# Side-chain review of a nanobody against a DUF2848 protein

An aspartate contacted by both CDR1 and CDR2 of a nanobody (VHH) marks this site on a DUF2848 domain-containing protein. The wider site combines further acidic residues with tyrosine and leucine side chains and accessible stretches of backbone.

Target sequence: MSTHRFSIQDGPEVFFKATRLVIASWCGRSAEEVERHIEELVAIGVRRPSRIPGFHELSPSLVTLNETIDVVGDHSSGEVEAVLLYDEDHGLLVGIGSDHTDRKTESYDLVVSKQMCAKPLGSSVWRYDEVAGHWDDIVARSWCIDEQGERMLYQQGELARLLSADEVLDQVSATRLVRPGTVIFCGTQPLLRAFTSSIRFEMELFDPILQRTLRHTYAVNALAHVE

Starting nanobody: QLQLQESGPGLVKPSETLSLTCTVSGGSIITDLRFWGWIRQPPGKGLEWIGHIFPGQRPHYNPSLENRVTISVDTSKNQFSLKLSSVTAADTAVYYCARERRYGRKGLLADVRGQGTLVTVSS

The two are predicted to dock like this:
């Protein structure tokens, strides 16, 4: 397990060892919005979930701050998410991350499709106590950049659409210990366009109350298949 | 079952410091990952939020009280505390400790509260 260097905005560096990774799925606060998101993915072959919401444990080794990830094939895409990071010394931190997922494999098995891809995180974080009071006002956005370099808005939405951080913590802690080193991806926003594989994914969390932004971008390197 | 119990002196002299402790049982401040706070109700008045703290992070206080309030956590004893300095008769109230959670756009509100303890400021 590697140690990751995060920077708290207007605060110290945090050397964080990821010991547990949990991915939330289908975490919409509105049943209608959750069904719409499901229908969008079913239209491209993704199997309907048997549990809503879902919480899936993956290898913490997938967490990376690198600005490039390697993927197999050309059917994977990012998903912008708020990320909770529990640090023993600095408490609960909020980061920006992507639940990069292979969409072709997702129709076969949702957990495997997520385990196939790294989970890129930005190195800049907020303290949870600074944002918890206005969590619902925070806006998540993402962009896909295609092979021609065209930047397209891919997702945009308020965290109000999803279970709040404390509801996510409640549900995760009901089945497993939330211990120092736990990383939780808190769910994503609906797509504004059809699934698009891309050579680069860009993402942000915007706090309109404190006028602060967490940003990260990463390149997507498709590995060559050699027989 | 999570329970919160306030303790501390019920009588405080003017200009002194009011000091209360909340003992958490049936749960853990470290593992519950919540805001832990204090509210009060002066005689004949509504509830007034004093402040709260998320363990490992900075406390946040009601602006009207912030110059006189300190909230802290002792994780080894599973307790959190309130100190209110330079008290006057206006600080006479029933004091409650609470765990908070988010209720959508309503914000952070108590989901578990102690029984309350009356603190009287009197010579």

All structures and binding outcomes here come from computation, not experiment. Nanobody residues are numbered sequentially rather than by an antibody scheme.

In the starting model, CDR1 and CDR2 meet around that aspartate, target Asp129, while CDR3 brings arginines to target Asp136, Asp137, Glu158, Glu167 and Asp170. Each candidate makes one substitution in the running best, which is initially the starting nanobody.

## 1. Arg102Thr

Binder Arg102, in CDR3, forms a salt bridge with target Asp136 and lies against Trp135 and Asp136. It hydrogen-bonds to the backbone of Ala132 and Gly133, and its own backbone bonds to Asp166. With threonine here, the nanobody is much less likely to bind, by the model, and arginine stays. No reliable pose emerges. A short, branched side chain probably cannot reach the target's backbone groups.

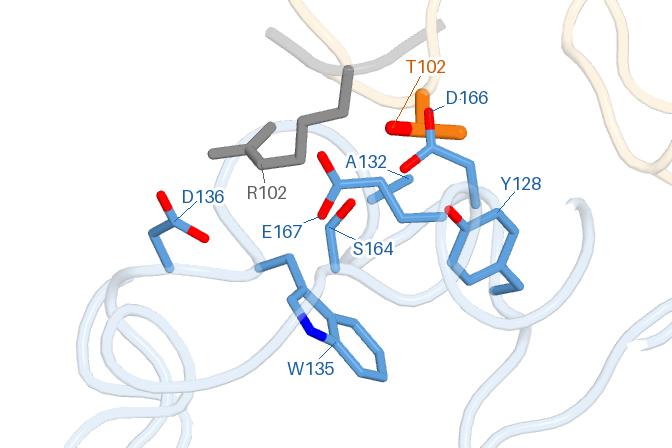
Arg102Thr laid onto the earlier pose, with the old side chain gray, the new one orange, and target residues including Trp135, Asp136 and Asp166 blue. Only one of the repeated predictions is pictured each time, with dashes for its possible hydrogen bonds; only those that persist from model to model count as bonds in the text.

## 2. Arg34His

Histidine replaces binder Arg34, the CDR1 residue that pairs with target Asp170. The substitution is predicted to destabilize the complex severely and is dropped. The model cannot place this candidate with confidence. Histidine is shorter and mostly uncharged at neutral pH, so loss of the salt bridge is a likely cause.

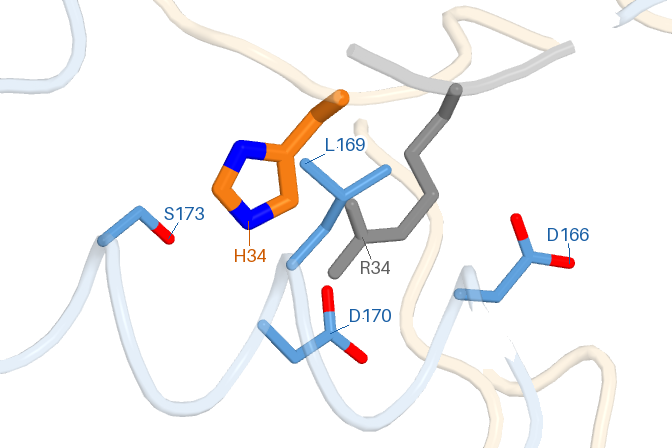
Arg34His with target Asp166, Leu169, Asp170 and Ser173.

## 3. Gly56Asn

Binder Gly56, in CDR2, only grazes the target loop at Asp89, His90 and Gly91. Asparagine at this position is predicted to stabilize the complex, and the candidate becomes the running best. Asn56 hydrogen-bonds to the backbone of target Glu88. Its small amide appears to span a gap that glycine, lacking a side chain, leaves open.

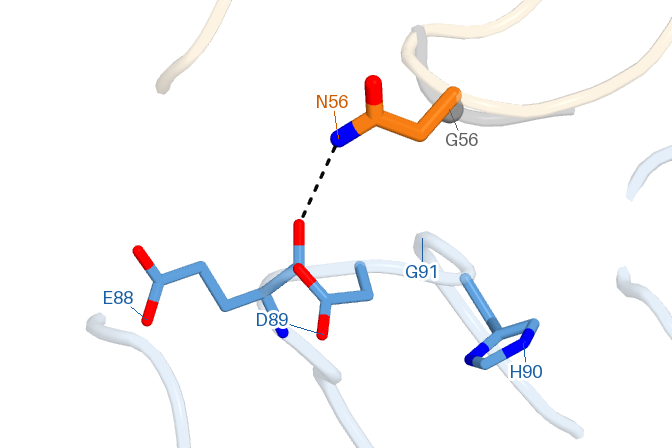
Gly56Asn with target Glu88, Asp89, His90 and Gly91.

## 4. Phe54Ile

The ring of binder Phe54, in CDR2, rests against target Leu92 and Tyr128. Exchanging it for isoleucine makes binding far less likely in the model, so phenylalanine is retained. Ile54 has no consistent target contact. Binder His60 also loses its packing against target Asp129, and binder Arg58 is no longer near target Arg127. Hydrophobicity alone seems insufficient: the ring's reach and flat face may help seat the whole loop.

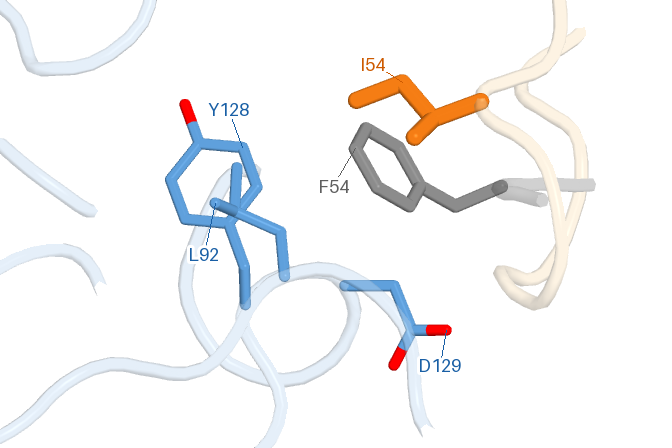
Phe54Ile with target Leu92, Tyr128 and Asp129.

## 5. Gln57Phe

Binder Gln57, also in CDR2, hydrogen-bonds to the backbone of target His90, Leu92 and Asp129, and leans on Asp129. Phenylalanine is predicted to destabilize the complex greatly, leaving the running best unchanged. There is no dependable pose to inspect, but a bulky nonpolar ring presumably fits poorly where an amide had satisfied backbone groups.

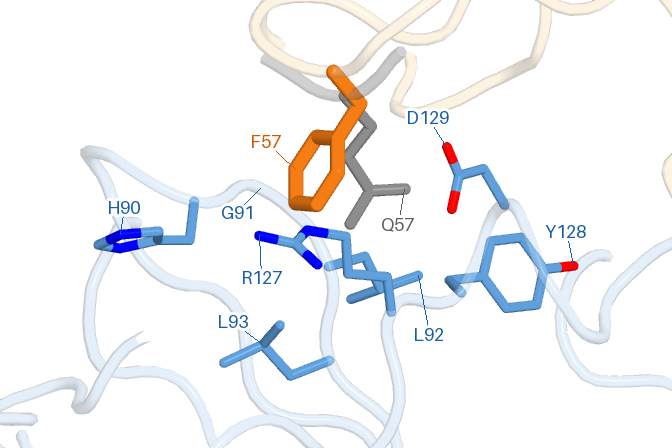
Gln57Phe laid onto the earlier pose, with target residues including His90, Leu92 and Asp129.

## 6. Phe35Leu

This candidate puts leucine in place of binder Phe35, which sits against target Tyr128, Asp129 and Ala132 from CDR1. By the model, it is much less likely to bind, and it is set aside. Its placement on the target is uncertain. Leucine remains nonpolar but may cover this largely helical surface less well than a broad aromatic ring.

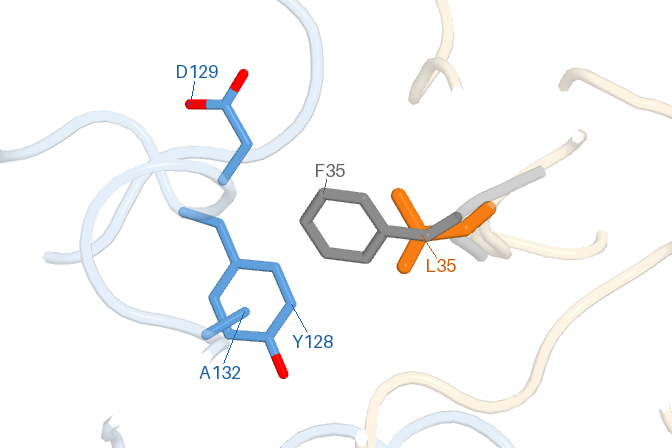
Phe35Leu with target Tyr128, Asp129 and Ala132.

## 7. Gln57Val

Valine replaces binder Gln57, whose amide bonds to the target backbone at His90, Leu92 and Asp129. The prediction is a strongly destabilized complex, so glutamine stays. No convincing bound arrangement is found. Since small valine and large phenylalanine fare alike, the missing hydrogen bonds are a more plausible explanation than bulk alone.

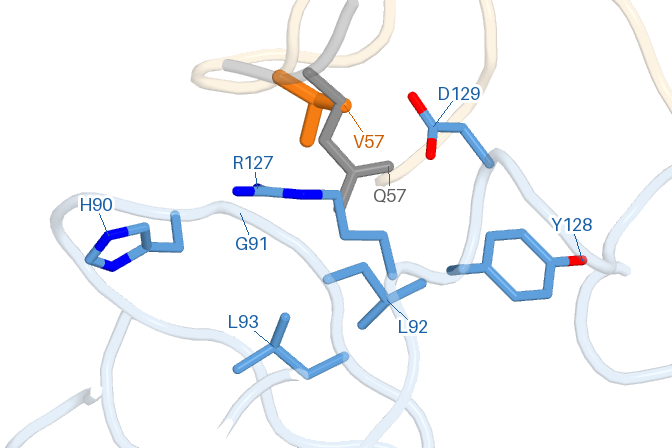
Gln57Val with target residues including His90, Leu92, Tyr128 and Asp129.

## 8. Arg102Gln

In the running best, binder Arg102 keeps its salt bridge to target Asp136 and its hydrogen bonds to Ala132, Gly133 and Asp166, and lies along His134, Trp135 and Asp136. Glutamine makes the nanobody much more likely to bind, by the model, and joins Asn56 in the running best.

Gln102 hydrogen-bonds to the backbone of target Ala132, Ala165 and Asp166, nestles against Ser164 and Asp166, and retains the bond from its own backbone to Asp166. The salt bridge is gone, so positive charge appears dispensable here. A flexible amide that both donates and accepts hydrogen bonds probably matches these backbone groups better than arginine does, at a distance threonine cannot span.

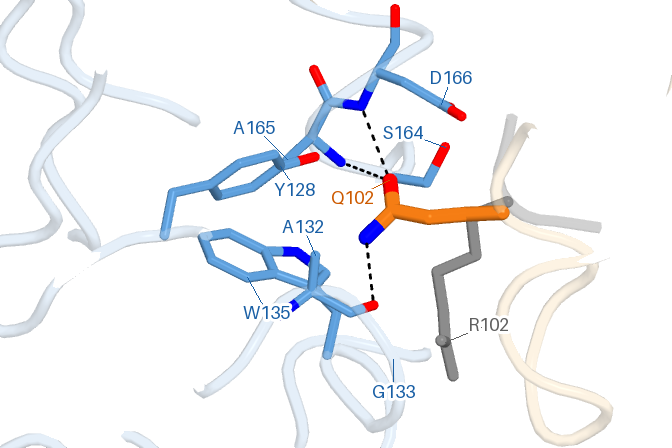
Arg102Gln with target residues including Ala132, Ser164, Ala165 and Asp166.

## 9. Gln57Leu

Leucine is close in size to binder Gln57, the hydrogen-bond partner of the target backbone at His90, Leu92 and Asp129. The model rates the leucine candidate far less likely to bind, and it is not carried forward. It too lacks a trustworthy pose. Roughly matching glutamine's volume does not compensate, which strengthens the inference that the polar amide matters.

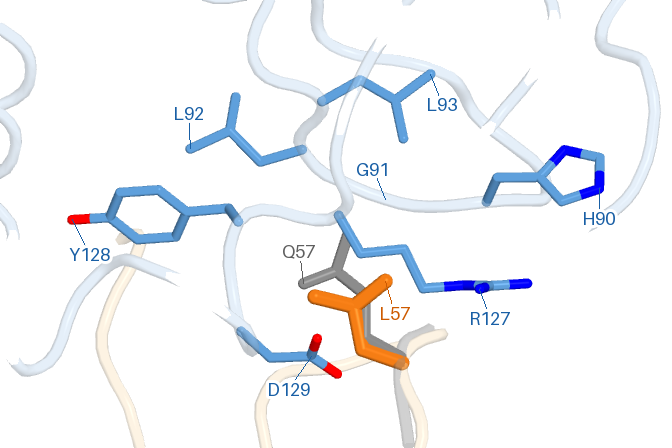
Gln57Leu laid onto the earlier pose, with target residues including His90, Leu92 and Asp129.

## 10. Gly107Leu

Binder Gly107, in CDR3, makes only glancing contact with target Gly133. Introducing leucine is predicted to destabilize the complex, and glycine remains. Leu107 finds no lasting partner. Binder Asn56 gains packing against target Asp89, but binder Gln102 loses its bonds to the Ala132 and Ala165 backbone and its contact with Ser164. Glycine may permit a loop shape that positions Gln102.

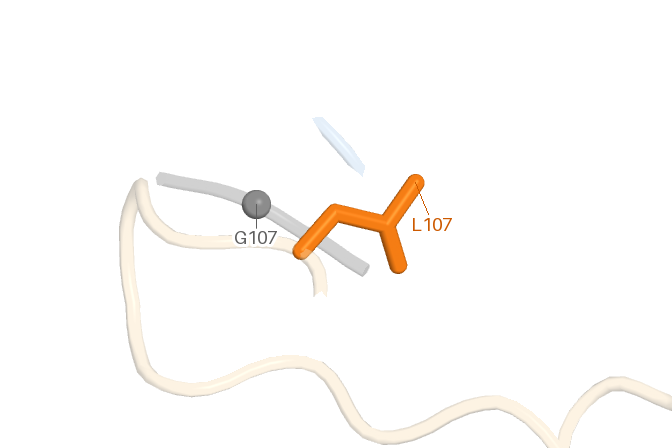
Gly107Leu, with the old binder laid onto the new pose and no target residue near enough to draw.

## 11. Arg58Lys

Binder Arg58, in CDR2, bonds through its backbone to target Asp129, while its side chain lies near the similarly charged target Arg127. Lysine is predicted to destabilize the complex sharply and is rejected. No reliable pose results. The contacts do not explain this, since lysine keeps both the charge and the backbone groups.

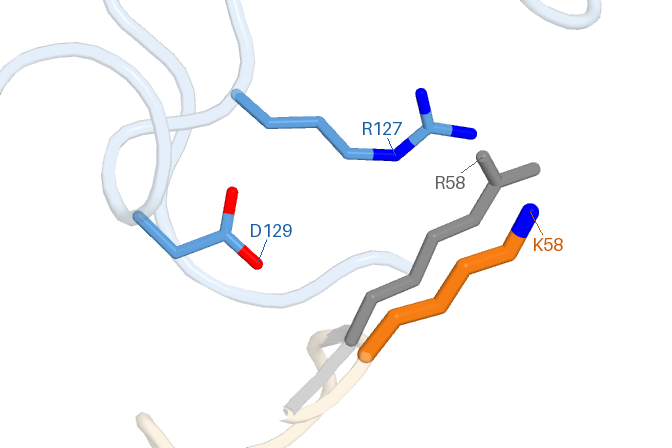
Arg58Lys laid onto the earlier pose, with target Arg127 and Asp129.

## 12. Arg105Ser

Serine takes the place of binder Arg105, a CDR3 residue that rests on target Asp136 and forms salt bridges with Asp137 and Glu158. Binding becomes much less likely in the model, so the running best stands. The bound position is unresolved, but serine probably lacks both the charge and the length to engage this acidic cluster.

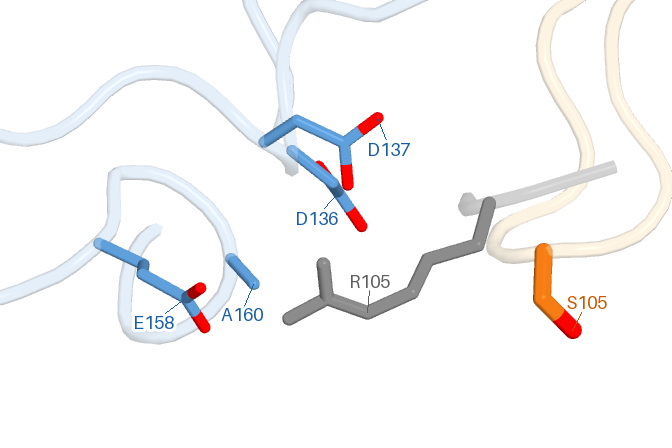
Arg105Ser laid onto the earlier pose, with target Asp136, Asp137, Glu158 and Ala160.

## 13. Leu108Ile

Binder Leu108, in CDR3, lies against target Ala132 and Gly133. With isoleucine, the nanobody is about as likely to bind as before, by the model, and leucine is kept. Ile108 makes no persistent target contact. Binder Gln102 loses its packing against target Ser164 and its bonds to the Ala165 and Asp166 backbone, while binder Asn56 gains contact with target Asp89. The contacts leave it unclear why these losses cost so little.

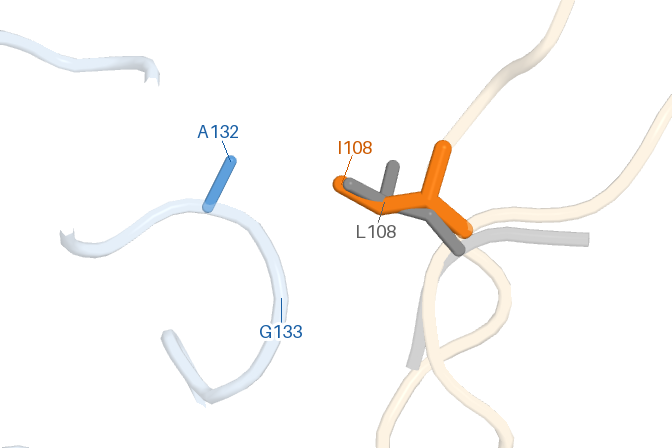
Leu108Ile with target Ala132 and Gly133.

## 14. Arg105Phe

Phenylalanine replaces binder Arg105, which touches target Asp136 and pairs with Asp137 and Glu158. A large destabilization of the complex is predicted, and arginine is retained. The model settles on no confident placement. Neither a large ring nor small, polar serine stands in for arginine, suggesting that the cluster needs a positive charge on a long side chain.

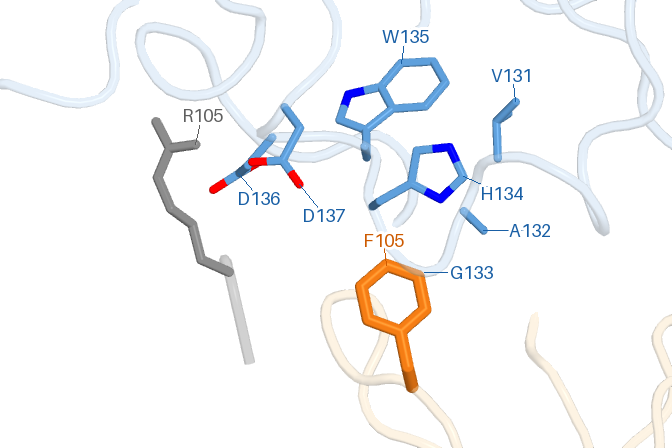
Arg105Phe laid onto the earlier pose, with target residues including Trp135, Asp136 and Asp137.

## The resulting design

The overall best is candidate 8, carrying Gly56Asn and Arg102Gln. By the model, it is far more likely to bind than the starting nanobody, and its interface is predicted with confidence.

Final nanobody: QLQLQESGPGLVKPSETLSLTCTVSGGSIITDLRFWGWIRQPPGKGLEWIGHIFPNQRPHYNPSLENRVTISVDTSKNQFSLKLSSVTAADTAVYYCARERQYGRKGLLADVRGQGTLVTVSS

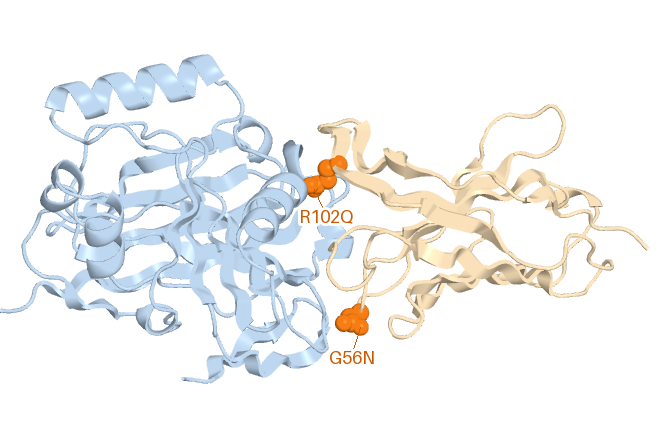
The whole final complex, with the target pale blue, the binder pale orange, and the Gly56Asn and Arg102Gln side chains as orange spheres.

## What this target wants from a binder

The predictions favor amides that reach the target's backbone: binder Asn56 at Glu88, Gln57 at His90, Leu92 and Asp129, and Gln102 at Ala132, Ala165 and Asp166. Despite the site's acidity, neutral glutamine is preferred over arginine at position 102.

Positive charge is favored at binder Arg34, facing target Asp170, and at Arg105, facing Asp137 and Glu158. Arginine is also preferred to lysine at position 58, for reasons that remain unclear. Aromatic rings at binder Phe35 and Phe54 suit the surface around target Tyr128 better than the aliphatic replacements tried.

Position 108 tolerates leucine or isoleucine. The predictions argue against nonpolar residues at 57, threonine at 102, leucine in place of Gly107, and giving up the rings at 35 and 54 or the charges at 34 and 105.